# Substitutions in a minibinder against a Camellia sinensis repeat protein

The target is the Pentacotripeptide-repeat region of PRORP domain-containing protein from Camellia sinensis.

Target sequence: MSKTLLSRIKPRHNPKPSSSPSFSFKPLIKRLVNELCDILKTHHHNQWQDTLETRLSEEEIVPSDIAHLVLDRIRDPELGLKFFDWVTQRPYGCSLDGFAYSSLLKLLASSRVFSEIETVLESMKVEDKLPTREALDAVIRAYSDSGLVDKALEIYTTVLSTSNSVPSVLACNSLLNALVKEGRIEIASGVYDEMFDSIY

Starting binder sequence: DKEITQMVLEEGDKYPEYAPFAAAYLYLKLHKMIKEGASPEDIKKQIKMVKDYIIENMPDSEFMDELLKLLNKLEQ

Computed backbone of the complex, before any changes:
């Protein structure tokens, strides 16, 4: 048996010292995102749209360039969906990227809004946009923790077939726990073997 | 298989975030032993091994608590 087989898995580690800011616009963007989030919190229904439009135009910022930053700050899934739709309806440069879709997926996953998760994933497939690893992990965890095991397996299989990496340790544990809890031992064994082989 | 089991347990001890994987391995091995017709004595030994691993390595893990419940049902 190869010793590398058992030393293969590195603990999750947060290496802090590696990166420095590379953009001259970070302080401006941070303040702008804070302001946009305040506008979204204080306006009723769709009344924030004109104010957002004006503020972004004043800074000459295309909404799609910062959408993911705003979505990461939203905690209400209904507001997140409305904001996302508003950005997609903007003329010029409003093709949302995988980061904005992924921020929306993470919000929907944390809120357990599964019908909207399925809609967003289908839209991403049609538009040839790839979710981030973090967003897929969040979706797998949300389905697993809610007992929606078949859906969690579907996403897991998609991640393996479209990338050469396994889901995070937390997502893998959630999926295995859900499979074992439901008594699906043969499936759990197969999934465990795939996770083991992928790491090795 | 005995060498793989020992290696899995050693990795779970070395990296605590991998303890749920090790527990899952031991539990899935138990079911394989039952399916293959292992003796009642061997099954009892494996149940004890999985329980001991959980008790030693997971004081606050919800997954490990669920495994303990499932193991207790299997003993019945």
């Amino acid at each position: 048996m190869s010793k590398t087989l058992l030393s293969r898995i590195k603990p999750r580690h947060n290496p802090k010292p590696s990166s420095s800011p590379s953009f001259s616009f970070k302080p401006l963007i941070k303040r702008l995102v804070n302001e946009l989030c305040d506008i979204l919190k204080t306006h009723h229904h769709n009344q924030w749209q004109d104010t957002l439009e004006t503020r972004l135009s004043e800074e000459e910022i295309v909404p799609s360039d910062i959408a993911h930053l705003v979505l990461d700050r939203i905690r209400d899934p209904e507001l997140g969906l409305k904001f996302f739709d508003w950005v997609t309806q903007r003329p010029y440069g409003c093709s949302l990227d995988g980061f904005a879709y992924s921020s929306l997926l993470k919000l929907l996953a944390s809120s357990r809004v599964f019908s909207e998760i399925e809609t967003v994933l289908e839209s991403m497939k049609v538009e040839d946009k790839l979710p981030t690893r973090e967003a897929l992990d969040a979706v797998i965890r949300a389905y697993s923790d809610s007992g929606l095991v078949d859906k969690a397996l579907e996403i897991y299989t998609t991640v393996l077939s479209t990338s050469n990496s396994v889901p995070s340790v937390l997502a893998c544990n959630s999926l295995l726990n859900a499979l074992v809890k439901e008594g699906r031992i043969e499936i759990a064994s197969g999934v465990y073997d795939e996770m083991f082989d992928s790491i090795y | 298989d005995k060498e793989i089991t020992q290696m899995v347990l050693e990795e779970g001890d070395k990296y605590p975030e991998y303890a749920p994987f090790a527990a899952a391995y031991l539990y899935l091995k138990l079911h394989k032993m039952i399916k293959e017709g292992a003796s009642p004595e061997d099954i009892k030994k494996q149940i004890k091994m999985v329980k001991d691993y959980i008790i030693e390595n997971m004081p606050d893990s919800e997954f490990m608590d669920e495994l303990l419940k499932l193991l207790n049902k299997l003993e019945q």

Every structure and outcome here is a computed view of the interface, and none was measured in a laboratory.

## The second helix and its flank

Round 1. The binder's His31, on its second helix, rests against the target's Ile185. What does phenylalanine in place of His31 do?

Prediction: The substitution is expected to hurt, and the starting design remains the incumbent, the best so far. The variant cannot be placed on the target with confidence. Although isoleucine is a hydrophobic partner, this position may need histidine's polarity or compact ring.

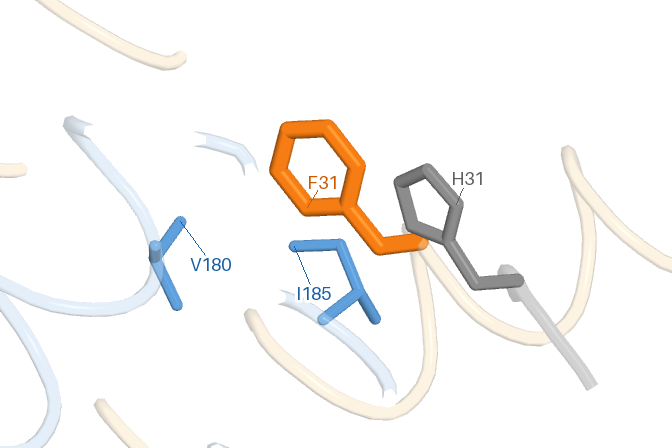
Phenylalanine in place of His31 is shown with the target's Val180 and Ile185, with the old side chain gray, the new one orange and target residues blue. In every panel, a dashed line is a polar contact in that particular model; the text goes by what most predictions agree on, which may be fewer bonds.

Round 2. On the same helix, Glu17 only grazes the target's Asn173, while Pro20 lies against it. How does the binder fare with isoleucine in place of Glu17 and asparagine in place of Pro20?

Prediction: The pair is predicted to be highly beneficial, and both are carried forward. Ile17 meets the target's Val169 and Leu170 and makes a backbone hydrogen bond to Asn173. Asn20 hydrogen-bonds to the target's Asn173 and Asn177, and the binder's Phe21 gains contact with the target's Phe196 and Ile199. Each new side chain seems to match its neighbours, one hydrophobic and one polar, but neither can be credited alone.

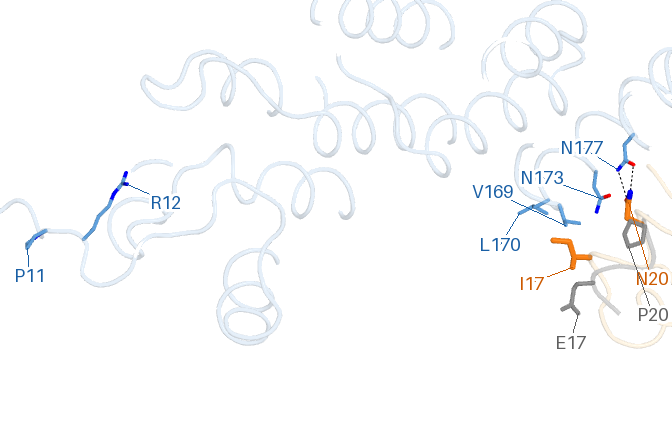
Isoleucine in place of Glu17 and asparagine in place of Pro20 appear with target residues including Val169, Leu170, Asn173 and Asn177.

Round 3. Glu62, on the binder's fourth helix, forms a salt bridge with the target's Lys181. What follows from histidine in place of Glu62?

Prediction: The change is predicted to be neutral and is not kept. His62 only brushes the lysine, which suggests that the salt bridge adds little, as is common for charge pairs exposed to water.

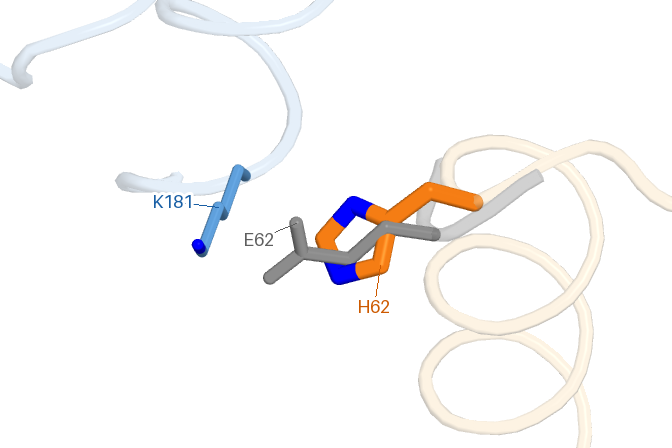
Histidine in place of Glu62 is shown with the target's Lys181.

## Facing the target's Asn173, Asn177 and Ile185

Round 4. The binder's Asn20 hydrogen-bonds to the target's Asn173 and Asn177. What happens with glutamine in place of Asn20?

Prediction: Glutamine is expected to hurt, so the incumbent stands. Both hydrogen bonds disappear, leaving a faint contact with Asn173. The extra methylene probably carries the amide out of register with its partners.

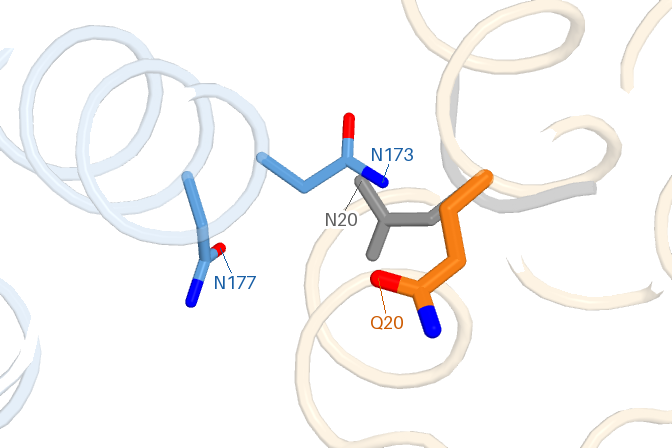
Glutamine in place of Asn20 is drawn with the target's Asn173 and Asn177.

Round 5. The binder's His31 still lies against the target's Ile185. How does leucine in place of His31 compare?

Prediction: It is predicted to be strongly deleterious, and histidine stays. No reliable bound arrangement emerges. With phenylalanine also doing poorly, hydrophobicity alone appears insufficient here, though the contact with Ile185 does not explain why.

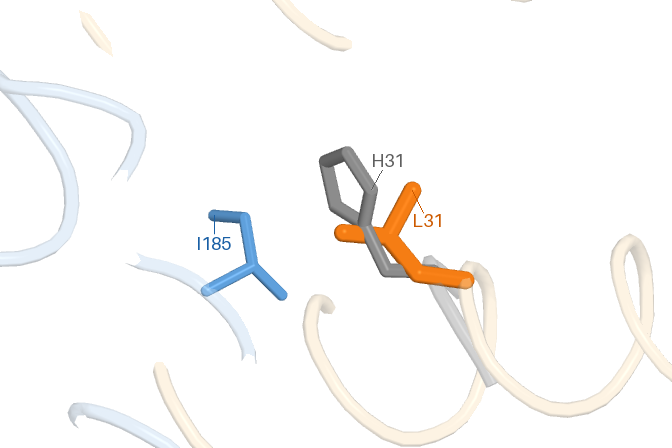
Leucine in place of His31 is shown with the target's Ile185.

Round 6. What about serine in place of Asn20, the binder residue that bridges the target's Asn173 and Asn177?

Prediction: A deleterious effect is predicted, leaving the incumbent unchanged. Ser20 keeps a hydrogen bond to Asn177 but loses touch with Asn173. Serine is probably too short to serve both.

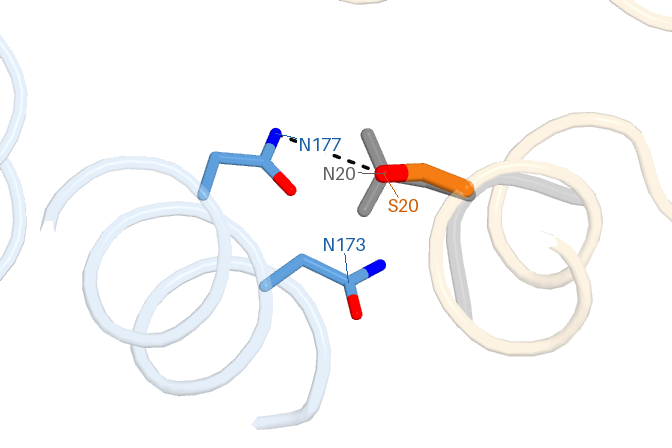
Serine in place of Asn20 appears with the target's Asn173 and Asn177.

Round 7. Besides its two hydrogen bonds, the binder's Asn20 nestles against the target's Asn173. What is the effect of histidine in place of Asn20?

Prediction: This is expected to hurt, and asparagine is retained. His20 lies against Asn173 but makes neither hydrogen bond, perhaps because its rigid ring cannot aim its nitrogens at these partners.

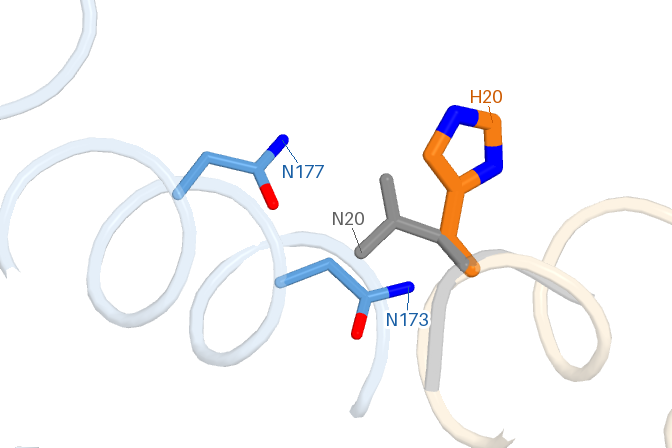
Histidine in place of Asn20 is drawn with the target's Asn173 and Asn177.

## The target's Tyr192 and the surrounding surface

Round 8. Tyr25, on the binder's second helix, leans on the target's Tyr192. What does histidine in place of Tyr25 do?

Prediction: It is expected to help greatly, and this variant becomes the incumbent. His25 stays against Tyr192 and adds a hydrogen bond to it, while the binder's Met7 gains contact with the target's Phe196. The smaller ring likely combines close packing with a well-placed polar atom.

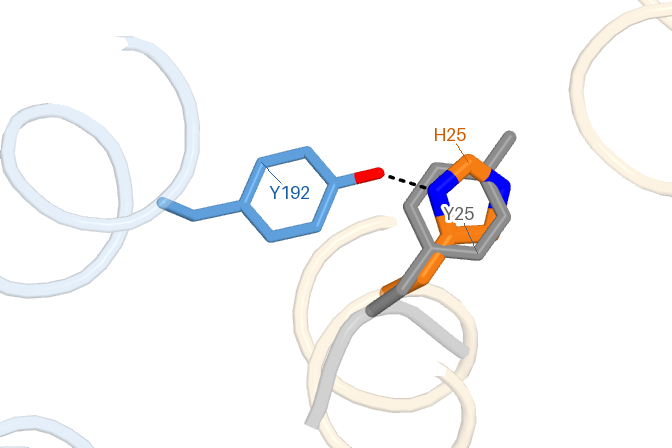
Histidine in place of Tyr25 is shown with the target's Tyr192.

Round 9. The binder's Phe21 sits among the target's Tyr192, Met195, Phe196 and Ile199, and the binder's Glu66 forms a salt bridge with the target's Lys181. What comes of leucine in place of Phe21 together with arginine in place of Glu66?

Prediction: The pair is predicted to be strongly deleterious and is dropped. The modelled complex is too uncertain to show new contacts. Leucine may underfill the hydrophobic pocket, and arginine may repel the lysine, but their effects cannot be separated.

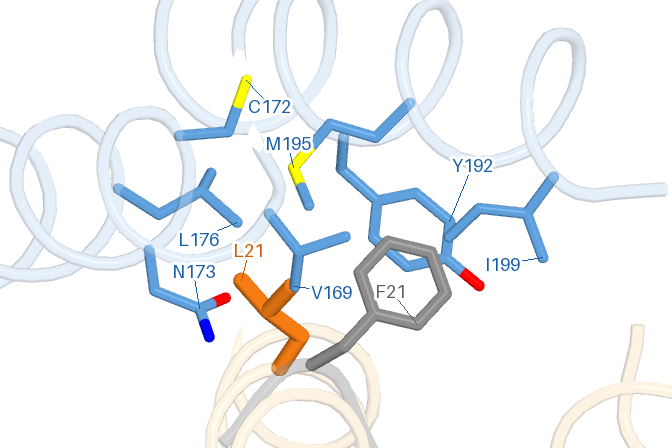
Leucine in place of Phe21, with the variant overlaid on the earlier design's pose, appears among target residues including Tyr192, Met195 and Ile199.

Round 10. In the incumbent, Asn20 touches the target's Asn173 and hydrogen-bonds to Asn177, while His25 hydrogen-bonds to the target's Tyr192. How do tyrosine in place of Asn20 and asparagine in place of His25 fare?

Prediction: Together they are expected to hurt badly, so neither is kept. The binder finds no dependable placement. Possible causes are crowding by the tyrosine, the loss of a ring against Tyr192, or both.

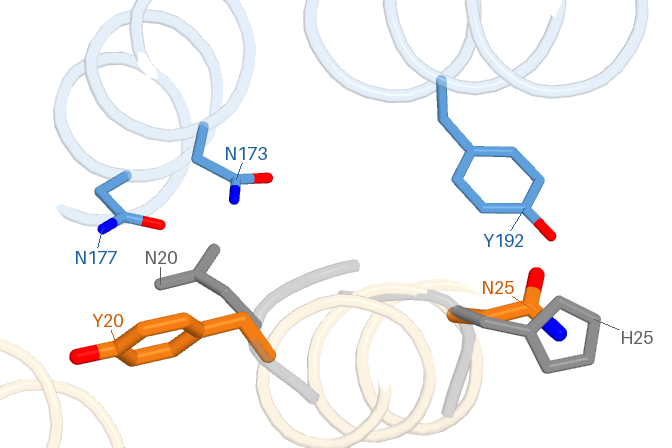
Tyrosine in place of Asn20 and asparagine in place of His25 are overlaid on the earlier design's pose, with the target's Asn173, Asn177 and Tyr192.

Round 11. The binder's Ile17 covers the target's Val169 and Leu170, and Leu70, on the binder's fourth helix, touches the target's Val180. What happens with valine in place of Ile17 and arginine in place of Leu70?

Prediction: A strongly deleterious effect is predicted, and the incumbent holds. Val17 keeps the same partners, including the backbone hydrogen bond to the target's Asn173. Arg70 leaves Val180 to lie against the target's Lys181 and hydrogen-bond to its backbone. Trading a hydrophobic contact for neighbouring positive charges is a plausible cause, although valine's smaller size could also contribute.

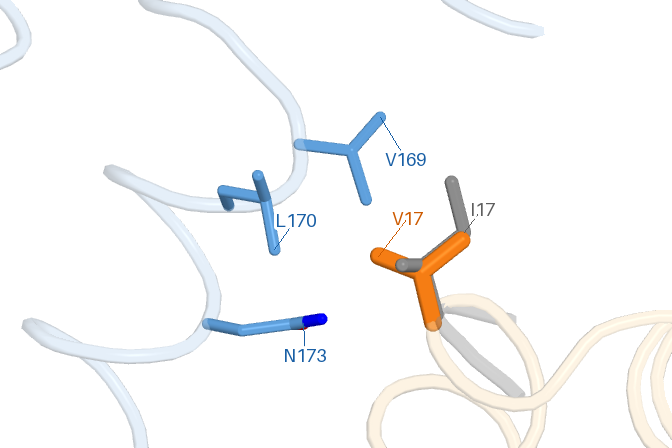
Valine in place of Ile17 is shown with the target's Val169, Leu170 and Asn173.

Round 12. The ring of the binder's Phe21 contacts the target's Tyr192, Met195, Phe196 and Ile199. What does serine in place of Phe21 do?

Prediction: Serine is expected to hurt severely, and phenylalanine stays. No trustworthy complex results. A small polar side chain presumably leaves this hydrophobic pocket unfilled.

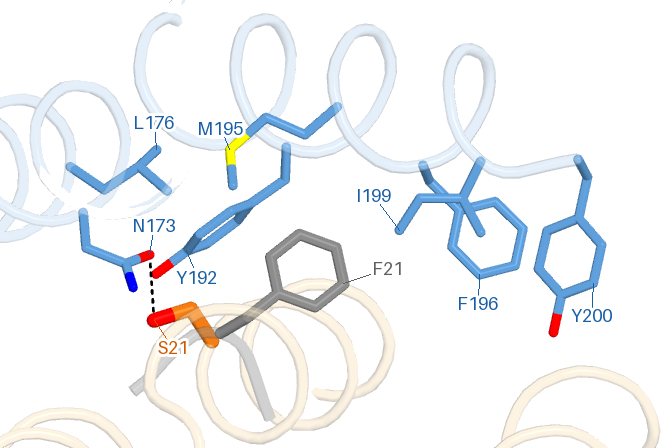
Serine in place of Phe21 appears among target residues including Tyr192, Met195, Phe196 and Ile199.

Round 13. The binder's Asn20 lies against the target's Asn173 and hydrogen-bonds to Asn177. How does tyrosine in place of Asn20 fare by itself?

Prediction: It is predicted to be strongly deleterious and is not adopted. The binder's position is again uncertain, probably because the ring is too bulky for a site that suits asparagine. This substitution could account for round 10 alone, so the effect of asparagine at position 25 remains unknown.

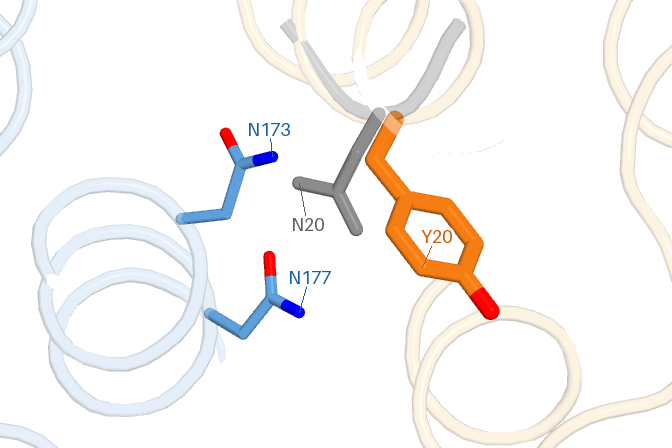
Tyrosine in place of Asn20 is overlaid on the earlier design's pose, with the target's Asn173 and Asn177.

## The target's C-terminal end and the adjoining helical face

Round 14. Glu11, on the binder's first helix, scarcely reaches the target's Tyr200. What is the effect of leucine in place of Glu11?

Prediction: Leucine is predicted to be beneficial and joins the incumbent. Leu11 settles against the target's Ile199, although the binder's Met7 loses contact with the target's Phe196. A nonpolar side chain likely suits this hydrophobic stretch better than a carboxylate does.

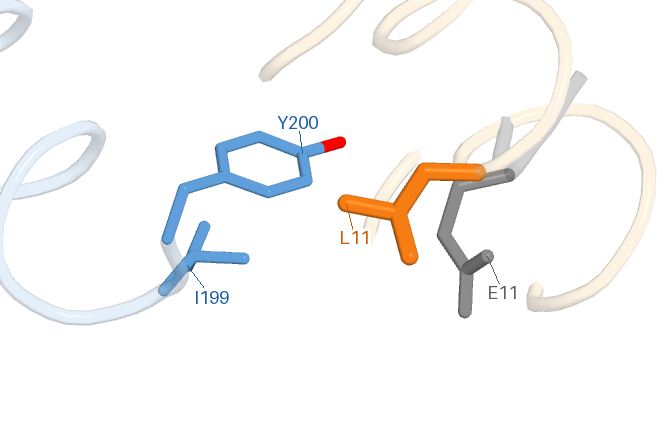
Leucine in place of Glu11 is drawn with the target's Ile199 and Tyr200.

Round 15. The binder's His25 hydrogen-bonds to the target's Tyr192, and Phe63, on the binder's fourth helix, rests on the target's Asn177 and Val180. What follows from lysine in place of His25 and asparagine in place of Phe63?

Prediction: The pair is expected to hurt greatly, and the incumbent is retained. New contacts cannot be assigned with confidence. Both substitutions remove a ring from the interface, and either loss could be responsible.

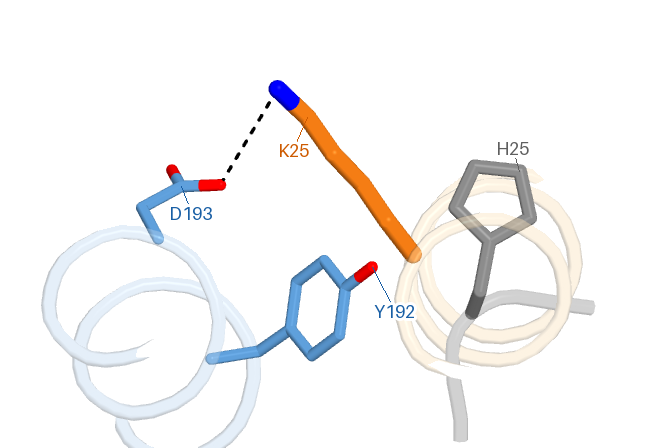
Lysine in place of His25 is shown with the target's Tyr192 and Asp193.

## The whole interface

The best design overall has leucine in place of Glu11, isoleucine in place of Glu17, asparagine in place of Pro20 and histidine in place of Tyr25. It is predicted to be far better than the starting design, and its interface is modelled with confidence.

Final binder sequence: DKEITQMVLELGDKYPIYANFAAAHLYLKLHKMIKEGASPEDIKKQIKMVKDYIIENMPDSEFMDELLKLLNKLEQ

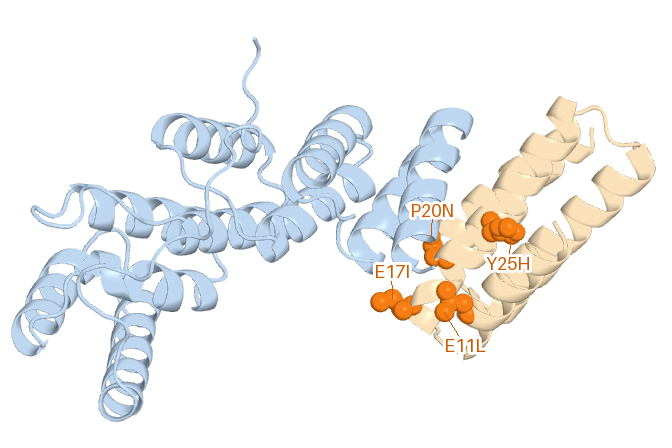
The whole final complex is shown with the target pale blue, the binder pale orange and the side chains that differ from the start as orange spheres.

The predictions favor a binder whose second helix carries the interface. Its hydrophobic side chains include isoleucine at 17 for the target's Val169 and Leu170, and phenylalanine at 21 for the pocket formed by the target's Tyr192, Met195, Phe196 and Ile199. Its polar positions are selective: asparagine at 20 for the target's Asn173 and Asn177, histidine at 25 for the target's Tyr192, and histidine at 31 beside the target's Ile185.

On the flanking helices, the predictions favor leucine at 11 against the target's Ile199. They also lean toward keeping the binder's Phe63 and Leu70 over the target's Val180, though each is changed only alongside another substitution. The salt bridge from the binder's Glu62 appears dispensable. They argue against shortening or enlarging the side chain at 20, putting a small polar residue at 21, or making 31 purely hydrophobic.